# Side-chain changes at the interface of a nanobody and YgiN

The starting design was a nanobody (VHH) set against the quinol monooxygenase YgiN from Actinomycetes. Every structure and every effect on binding described here was computed rather than measured.

Target sequence: MVTLGILIRFEAKPDKVAEVESMLRRALQQVRGDASTVAWHALRIGPSSFAVFDAFEDEAGRQAHWDTYSKPLEAAAPDLFAAPPTVDFVDILGAKLPGA

Starting nanobody: DVQLVESGGGLVQAGGSLRLSCAASGFIPNVLVEYWGRQAPGKGREWVSGIFISTGTLAYASSVKGRFTISRDNAKNTLYLQMNNLKPEDTALYYCAKQVIRPSSDPDRGPLDYWGQGTQVTVSS

Predicted complex (target, then binder):
Amino acid sequence: MVTLGILIRFEAKPDKVAEVESMLRRALQQVRGDASTVAWHALRIGPSSFAVFDAFEDEAGRQAHWDTYSKPLEAAAPDLFAAPPTVDFVDILGAKLPGA
Amino acid sequence: DVQLVESGGGLVQAGGSLRLSCAASGFIPNVLVEYWGRQAPGKGREWVSGIFISTGTLAYASSVKGRFTISRDNAKNTLYLQMNNLKPEDTALYYCAKQVIRPSSDPDRGPLDYWGQGTQVTVSS
């Protein structure tokens, strides 16, 4: 049962949209091997606007995910994004997941 | 209650160096990144360098990598930008900023980011 999440939102520079998409696809490959990350969604919400929503069962899983996967996003940020990403640590009020 | 005050700007010849300081008053919880941005006349803002607090990651825009060094003195609550080999293209108003991670228990209380007023750097050829 997922109870905690991370919501990250960011705006790619106009000439970096394809690079941001590639970064997100590479991140998916890494996350697939991480059982503590119960769900992971990379979203395009506009022409250069993106979000990632992750879901976890507890704080230990959320913190481990953040410690592991935030660094590639952080290192590339000044060249890829118009401003620093916004990051929300959230409570999940309800979820419907496959294989309940 | 929170103020960010930049200093150390000025006029310098191309090839010269300057060290910018950003003194912060007050406590800001849950800081994601402390960073320097700049705005040249007639241009948009760009962020130049940052320190991501929880990971220690140092980030630099490609235009300044190898010439600028960001650092922090925790005891003085002060962020620094050492700028070497300055070019006329580096002429801008330089400002420091801090952006926070919003916690679930208080998602909209207070601003997402904190900004200084800036310090002018002018590089003559």

Residues are numbered sequentially along each chain, not by an antibody scheme.

The nanobody lay across a helical stretch of YgiN, the following loop and a strand. Its CDR2 residues Phe52, Thr55 and Thr57 gathered around target Glu74 in the helical part, while framework Trp47, Ala59 and Ser62 met target Ala77, Pro78 and Asp79. In CDR1, Leu32 rested on target Trp66 and Val87, and Val33 and Tyr35 touched Pro84 in the target loop. CDR3 ran beside the strand, its Arg102 and Ser104 making backbone hydrogen bonds to the segment holding target Val87 and Phe89. This was the first working design.

## I101A and R102G

The mutant combining I101A and R102G in CDR3 was predicted to bind about as well as the working design, and was not kept. Ile101 had touched target Trp66, Val87 and Phe89, whereas alanine reached only Phe89. Glycine retained the backbone bond to target Val87 but lost the one to Phe89 and the salt bridge to Asp88. It also removed a positive charge near target Arg9, which may have offset the losses.

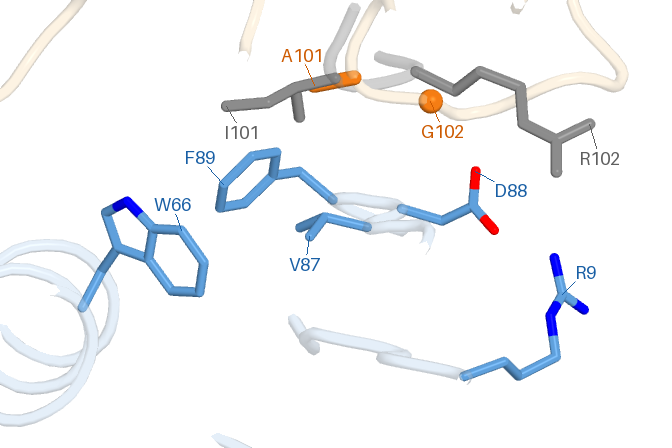
I101A and R102G beside target Arg9, Trp66, Val87, Asp88 and Phe89, with old side chains in gray, new ones in orange and target residues in blue. Each close-up shows one of several predicted models, with close polar atoms joined by dashes; the description keeps to bonds found in a majority of the models.

## F52Y and S54R

Making F52Y and S54R together in CDR2 left predicted binding about the same, and neither change was carried forward. Tyrosine lay against target Glu74 as phenylalanine had. Ser54 had only grazed target Trp66, while arginine formed a salt bridge with target Asp67. Elsewhere, binder Gln99 lost its hydrogen bond to the backbone of target Pro84.

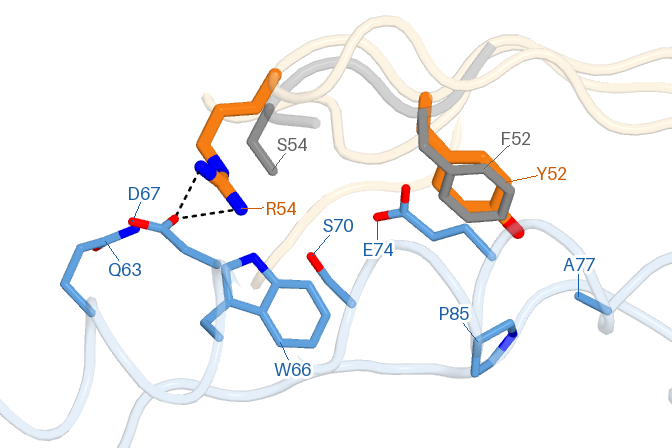
F52Y and S54R with target residues including Trp66, Asp67 and Glu74.

## F52H

With F52H alone, the nanobody was predicted to bind worse, so Phe52 stayed. Histidine still touched target Glu74, but binder Gln99 no longer bonded to the backbone of target Pro85. The smaller, more polar ring probably covered this part of the helix less effectively.

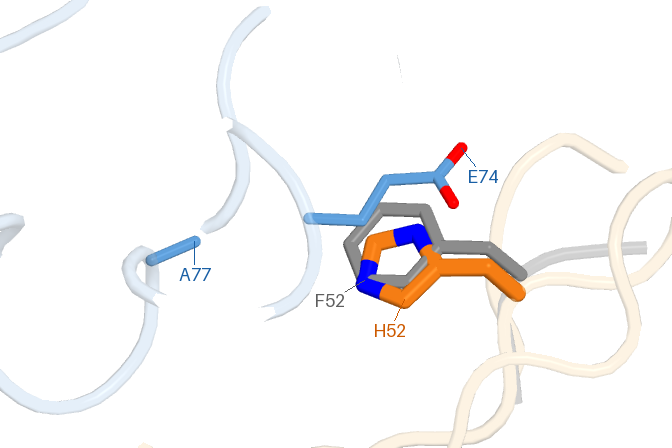
F52H beside target Glu74 and Ala77.

## S104A

The CDR3 change S104A made no appreciable difference to predicted binding, and the working design stood. Alanine gave up the hydrogen bond to target Asp91 but preserved the backbone bond to Phe89 and the contact with Val90. The serine hydroxyl thus appeared to contribute little, as often happens when water can replace a polar partner.

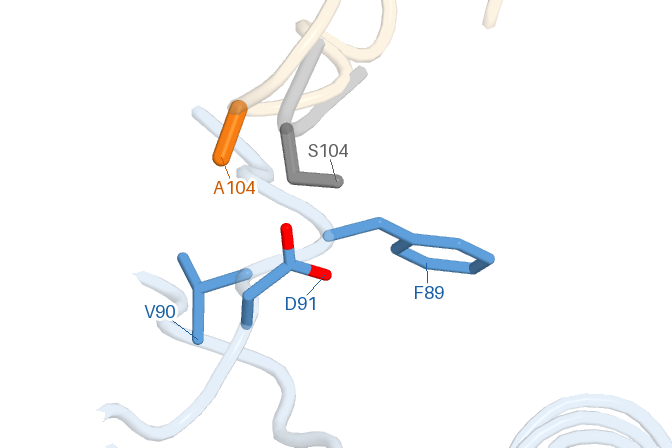
S104A beside target Phe89, Val90 and Asp91.

## I101M

The I101M mutant was predicted to bind much like the working design and was set aside. Methionine kept isoleucine's contacts with target Val87 and Phe89, although neither it nor binder Leu32 now lay against target Trp66. A flexible, unbranched hydrophobic chain seemed an adequate substitute along the strand.

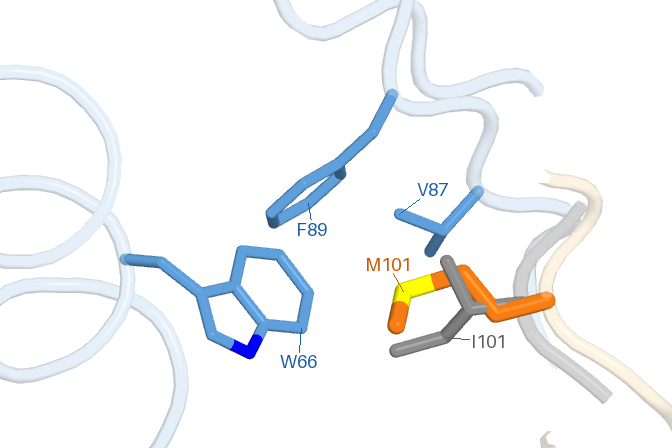
I101M with target Trp66, Val87 and Phe89.

## F52N

F52N gave a mutant predicted to bind far worse, and it was dropped. Phe52 had rested on target Glu74, but the mutant could not be placed reliably on YgiN, so its contacts could not be interpreted. Taken with the histidine result, this suggested that a small polar side chain was a poor replacement for the large ring.

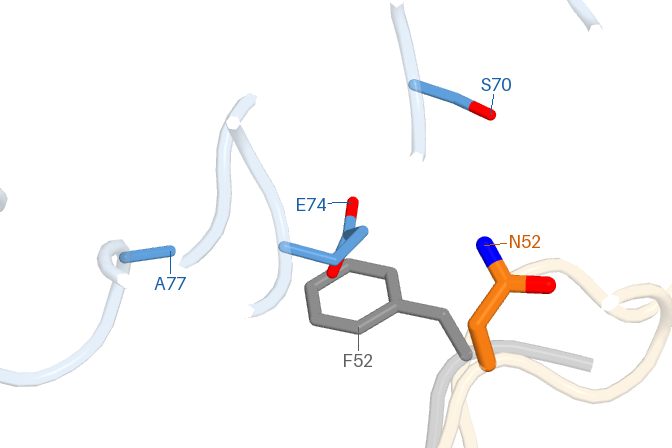
F52N with target Ser70, Glu74 and Ala77.

## S54G and I101L

Predicted binding was essentially unchanged by S54G with I101L, and the pair was not adopted. Glycine had no persistent target contact where serine had brushed Trp66. Leucine, like methionine, touched target Val87 and Phe89 without reaching Trp66, again implying that isoleucine's exact shape mattered little.

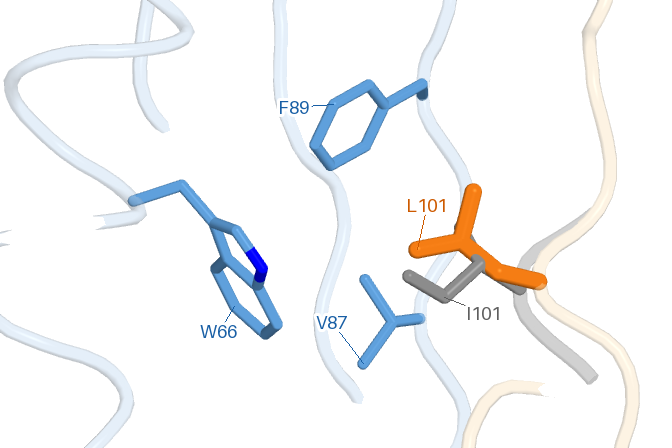
I101L with target Trp66, Val87 and Phe89.

## T57H and Q99W

The mutant carrying T57H and Q99W was predicted to bind worse and was discarded. In CDR2, histidine remained against target Glu74 and Ala75 but lacked threonine's hydrogen bond to Glu74. In CDR3, tryptophan lay on target Ala83 and Pro84, giving up glutamine's bonds to the backbone of Pro84 and Pro85. Added bulk apparently did not repay the lost hydrogen bonds, though the cost could not be assigned to either change.

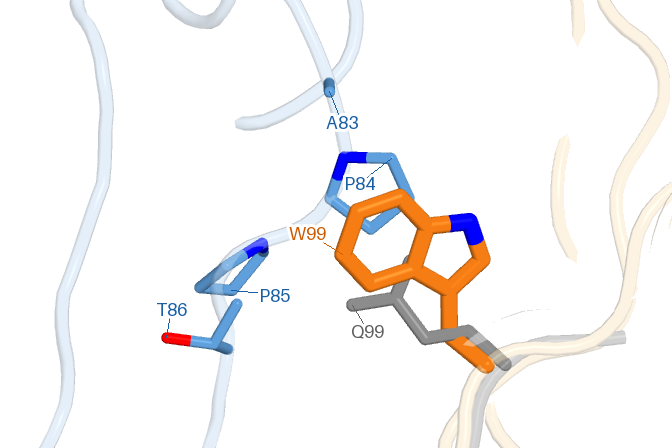
Q99W beside target Ala83, Pro84, Pro85 and Thr86.

## L32I

After L32I in CDR1, the nanobody was predicted to bind worse, and leucine was retained. Leucine had spanned target Trp66 and Val87, while its isomer reached only Val87. Binder Arg102 also lost its backbone bonds to target Val87 and Phe89. Branching closer to the backbone may have shortened the side chain's reach and disturbed the neighboring strand pairing.

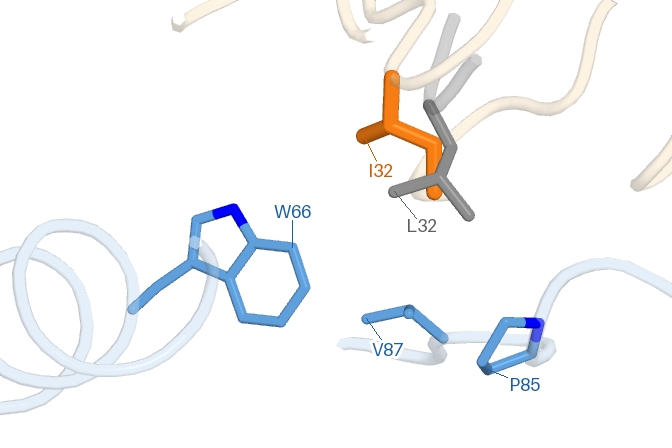
L32I with target Trp66, Pro85 and Val87.

## I101Q

I101Q was predicted to leave binding roughly where it was, and was not taken up. Glutamine abandoned isoleucine's contacts with target Trp66, Val87 and Phe89 and merely skimmed Asp88, while binder Pro111 gained a contact with target Thr86. Tolerance of a polar residue suggested that position 101 contributed less than its contacts implied.

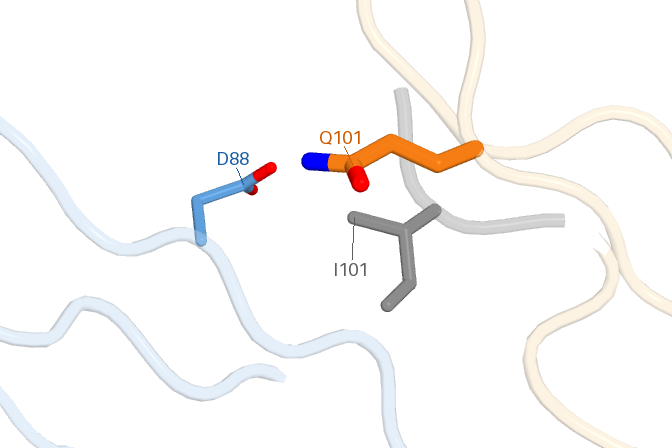
I101Q near target Asp88, with the old binder laid onto the new pose.

## L32F

The L32F mutant was predicted to bind better and became the working design. Phenylalanine kept leucine's contacts with target Trp66 and Val87 and extended to Glu74 and Pro85. Binder Phe52 gained contacts with target Ala77 and Pro85, while binder Trp47 exchanged target Ala77 and Pro78 for Ala82. The broad ring probably filled the space between helix and strand more completely than leucine or isoleucine.

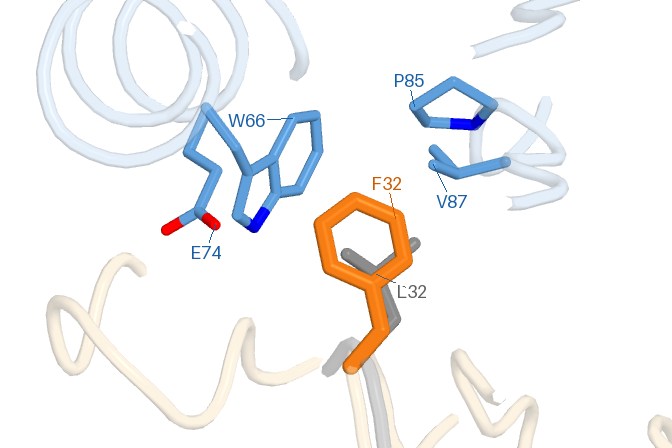
L32F among target Trp66, Glu74, Pro85 and Val87.

## S104A and L112Y

Adding S104A and L112Y in CDR3 produced a mutant predicted to bind better, and both changes were carried forward with Phe32. Alanine held the backbone bond to target Phe89 and lost serine's bond to Asp91. Leu112 had scarcely reached target Asp88, whereas tyrosine lay against target Thr86 and Asp88 and hydrogen-bonded to Arg9 and Asp88.

The pose shifted as well: binder Trp47 returned to target Ala77 and Pro78, and target Glu74 regained its bond with binder Thr57 while losing contact with binder Phe32. Because S104A alone had been neutral in the starting design, tyrosine was the likelier source of the gain, its ring and hydroxyl suiting a partly charged surface.

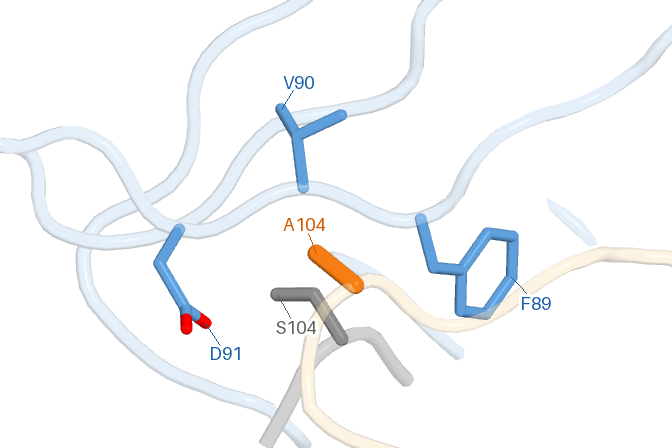
S104A with target Phe89, Val90 and Asp91.

## F52Y and I101W

With F52Y and I101W, the nanobody was predicted to bind much worse, and neither was kept. Tyrosine maintained the contact with target Glu74, but tryptophan touched only target Phe89, losing Trp66 and Val87. Binder Gln99 also ceased to rest on target Pro84. Since Tyr52 had been tolerated in an earlier pair, the indole may have been too large for position 101, although it was never tested alone.

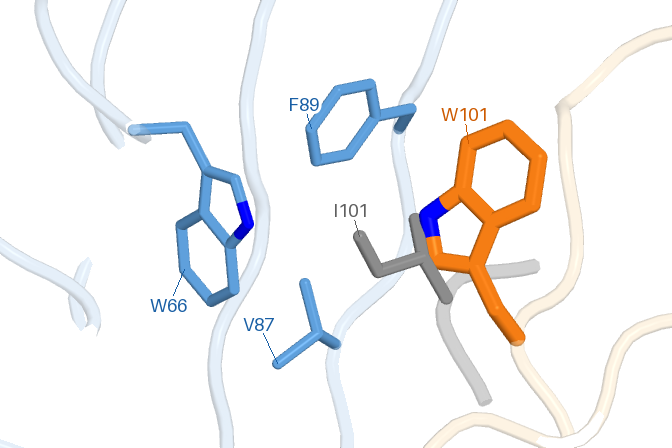
I101W with target Trp66, Val87 and Phe89.

## Q99L and A104F

The combination of Q99L and A104F was predicted to bind far worse and was set aside. Leucine still touched target Pro84 but could not reproduce glutamine's hydrogen bond to the Pro85 backbone. Phenylalanine kept alanine's backbone bond to target Phe89 and added no contact. Binder Thr57, Ser62 and Arg102 lost hydrogen bonds to target Glu74, Asp79 and Val87, respectively, suggesting that one or both changes had unsettled much of the interface.

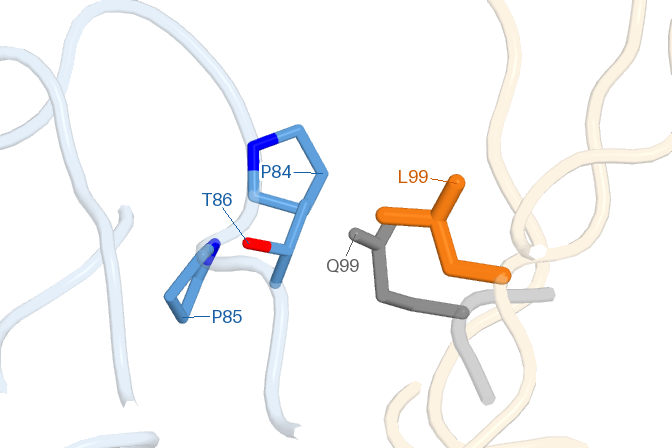
Q99L beside target Pro84, Pro85 and Thr86.

## V100M and R102Y

V100M with R102Y yielded a mutant predicted to bind worse, leaving the working design in place. Methionine, like valine, hardly met target Val87. Tyrosine only brushed target Phe89, and arginine's backbone bonds to Val87 and Phe89 were gone. A new salt bridge from binder Arg109 to target Asp88 apparently did not compensate for the reduced strand pairing.

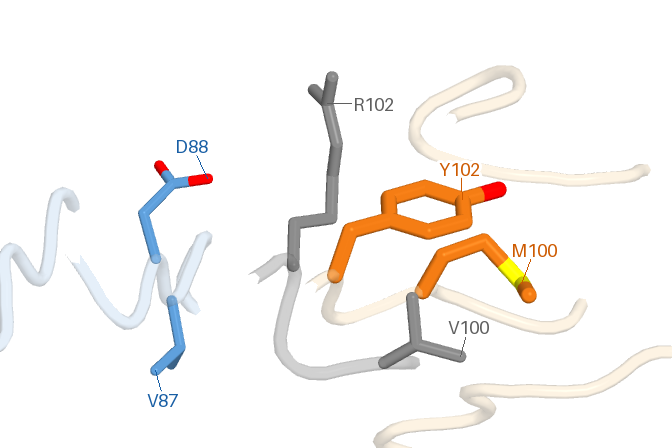
V100M and R102Y near target Val87 and Asp88.

## T55S and P103Y

The mutant with T55S and P103Y was predicted to bind far better, and it became the working design. In CDR2, serine preserved threonine's contact with target Lys71 and its hydrogen bond to Glu74. In CDR3, proline had made only glancing contact with target Phe89, whereas tyrosine settled against it, and binder Ala104 gained a contact with target Val90. Aromatic packing, perhaps helped by release of proline's backbone constraint, offered the more plausible explanation, but the changes were not tested separately.

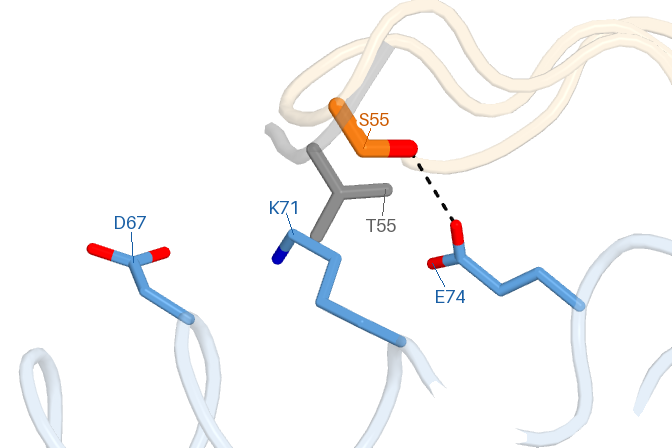
T55S beside target Asp67, Lys71 and Glu74.

## F52V and I101L

Predicted binding was far worse after F52V and I101L, so both were dropped. Valine still touched target Glu74, and leucine kept the contacts with target Trp66, Val87 and Phe89. However, binder Ser55 and Thr57 lost their hydrogen bonds to target Glu74, and binder Phe32 parted from target Pro85. As Leu101 had been tolerated earlier, suspicion fell on the loss of the Phe52 ring, which may have braced CDR2 against the helix.

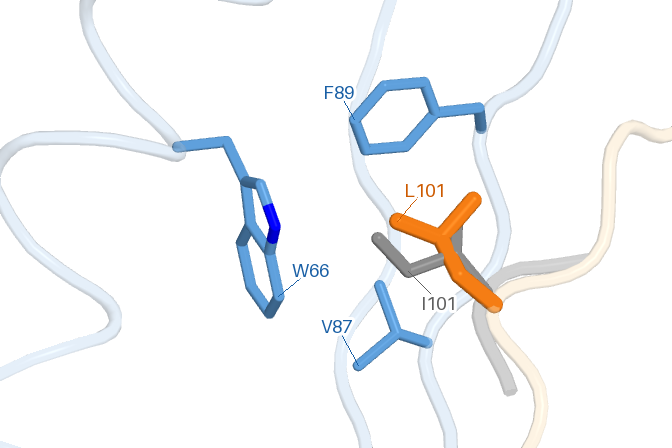
I101L beside target Trp66, Val87 and Phe89.

## F32I and A104Y

A mutant bearing F32I and A104Y was predicted to bind much worse and was not retained. Isoleucine again reached only target Val87, where phenylalanine had also covered Trp66 and Pro85. Tyrosine stayed against target Val90 and bonded to Asp88, but lost alanine's backbone bond to Phe89. Binder Thr57 also came away from target Glu74 and Ala75. The result agreed with L32I, although the bulk at position 104 may have added to the cost.

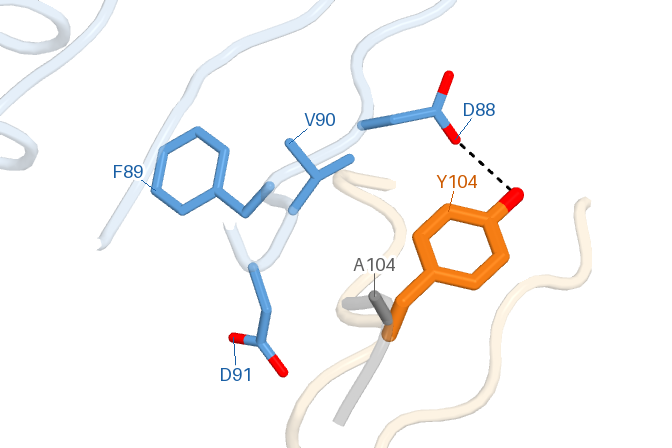
A104Y beside target Asp88, Phe89, Val90 and Asp91.

## S55R

The S55R mutant was predicted to bind about as well as the working design, and serine stayed. Arginine kept the contact with target Lys71, replaced the hydrogen bond to Glu74 with a salt bridge, and bonded to target Ser70 and the Asp67 backbone. The cost of desolvating and immobilizing a long charged side chain may have cancelled these additions.

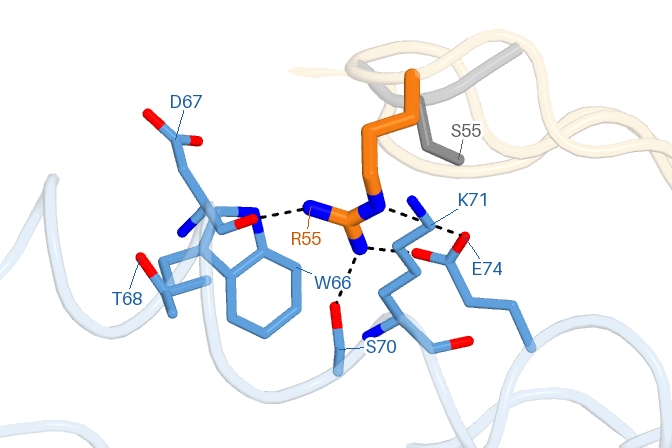
S55R with target residues including Asp67, Ser70, Lys71 and Glu74.

## The final design

The best design overall carried L32F, T55S, P103Y, S104A and L112Y. It was predicted to bind far better than the starting nanobody, and its interface was modelled with confidence.

Final nanobody: DVQLVESGGGLVQAGGSLRLSCAASGFIPNVFVEYWGRQAPGKGREWVSGIFISSGTLAYASSVKGRFTISRDNAKNTLYLQMNNLKPEDTALYYCAKQVIRYASDPDRGPYDYWGQGTQVTVSS

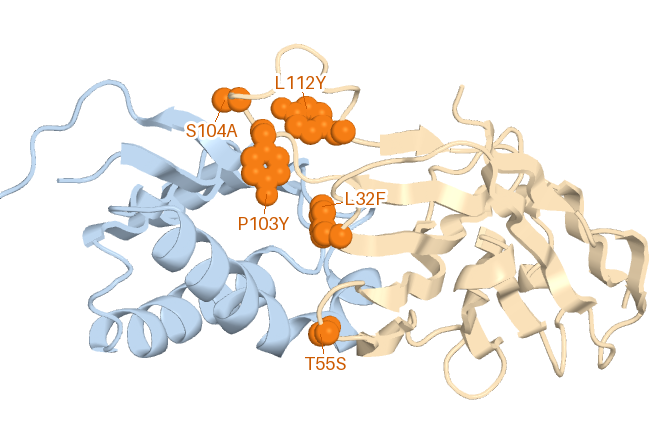
The whole final complex, with YgiN in pale blue, the nanobody in pale orange and the side chains that differ from the start as orange spheres.

## What YgiN wants from a binder

The predictions favored aromatic side chains at particular binder positions. The clearest cases were Phe32, spanning target Trp66, Pro85 and Val87, and Phe52, lying against target Glu74. Tyr103 on target Phe89 and Tyr112 beside target Arg9 and Asp88 also belonged to favored mutants, though each arrived with another change.

Around these rings, the favored designs had small hydroxyl side chains at binder positions 55 and 57 to bond with target Glu74, and glutamine at 99 to meet the backbone of the target loop. They paired the CDR3 backbone at positions 102 and 104 with the target strand, and alanine sufficed at 104. Binder position 101 accepted small and medium side chains in the starting design.

The predictions argued against isoleucine at binder position 32 and smaller residues at 52. Less directly, through paired changes, they disfavored replacing Gln99 or placing bulky rings at binder positions 101, 102 or 104. Mutants with new salt bridges from positions 54 or 55 showed no predicted gain in binding. Added contact was favored chiefly when a ring met the target and the backbone pairing along the strand stayed intact.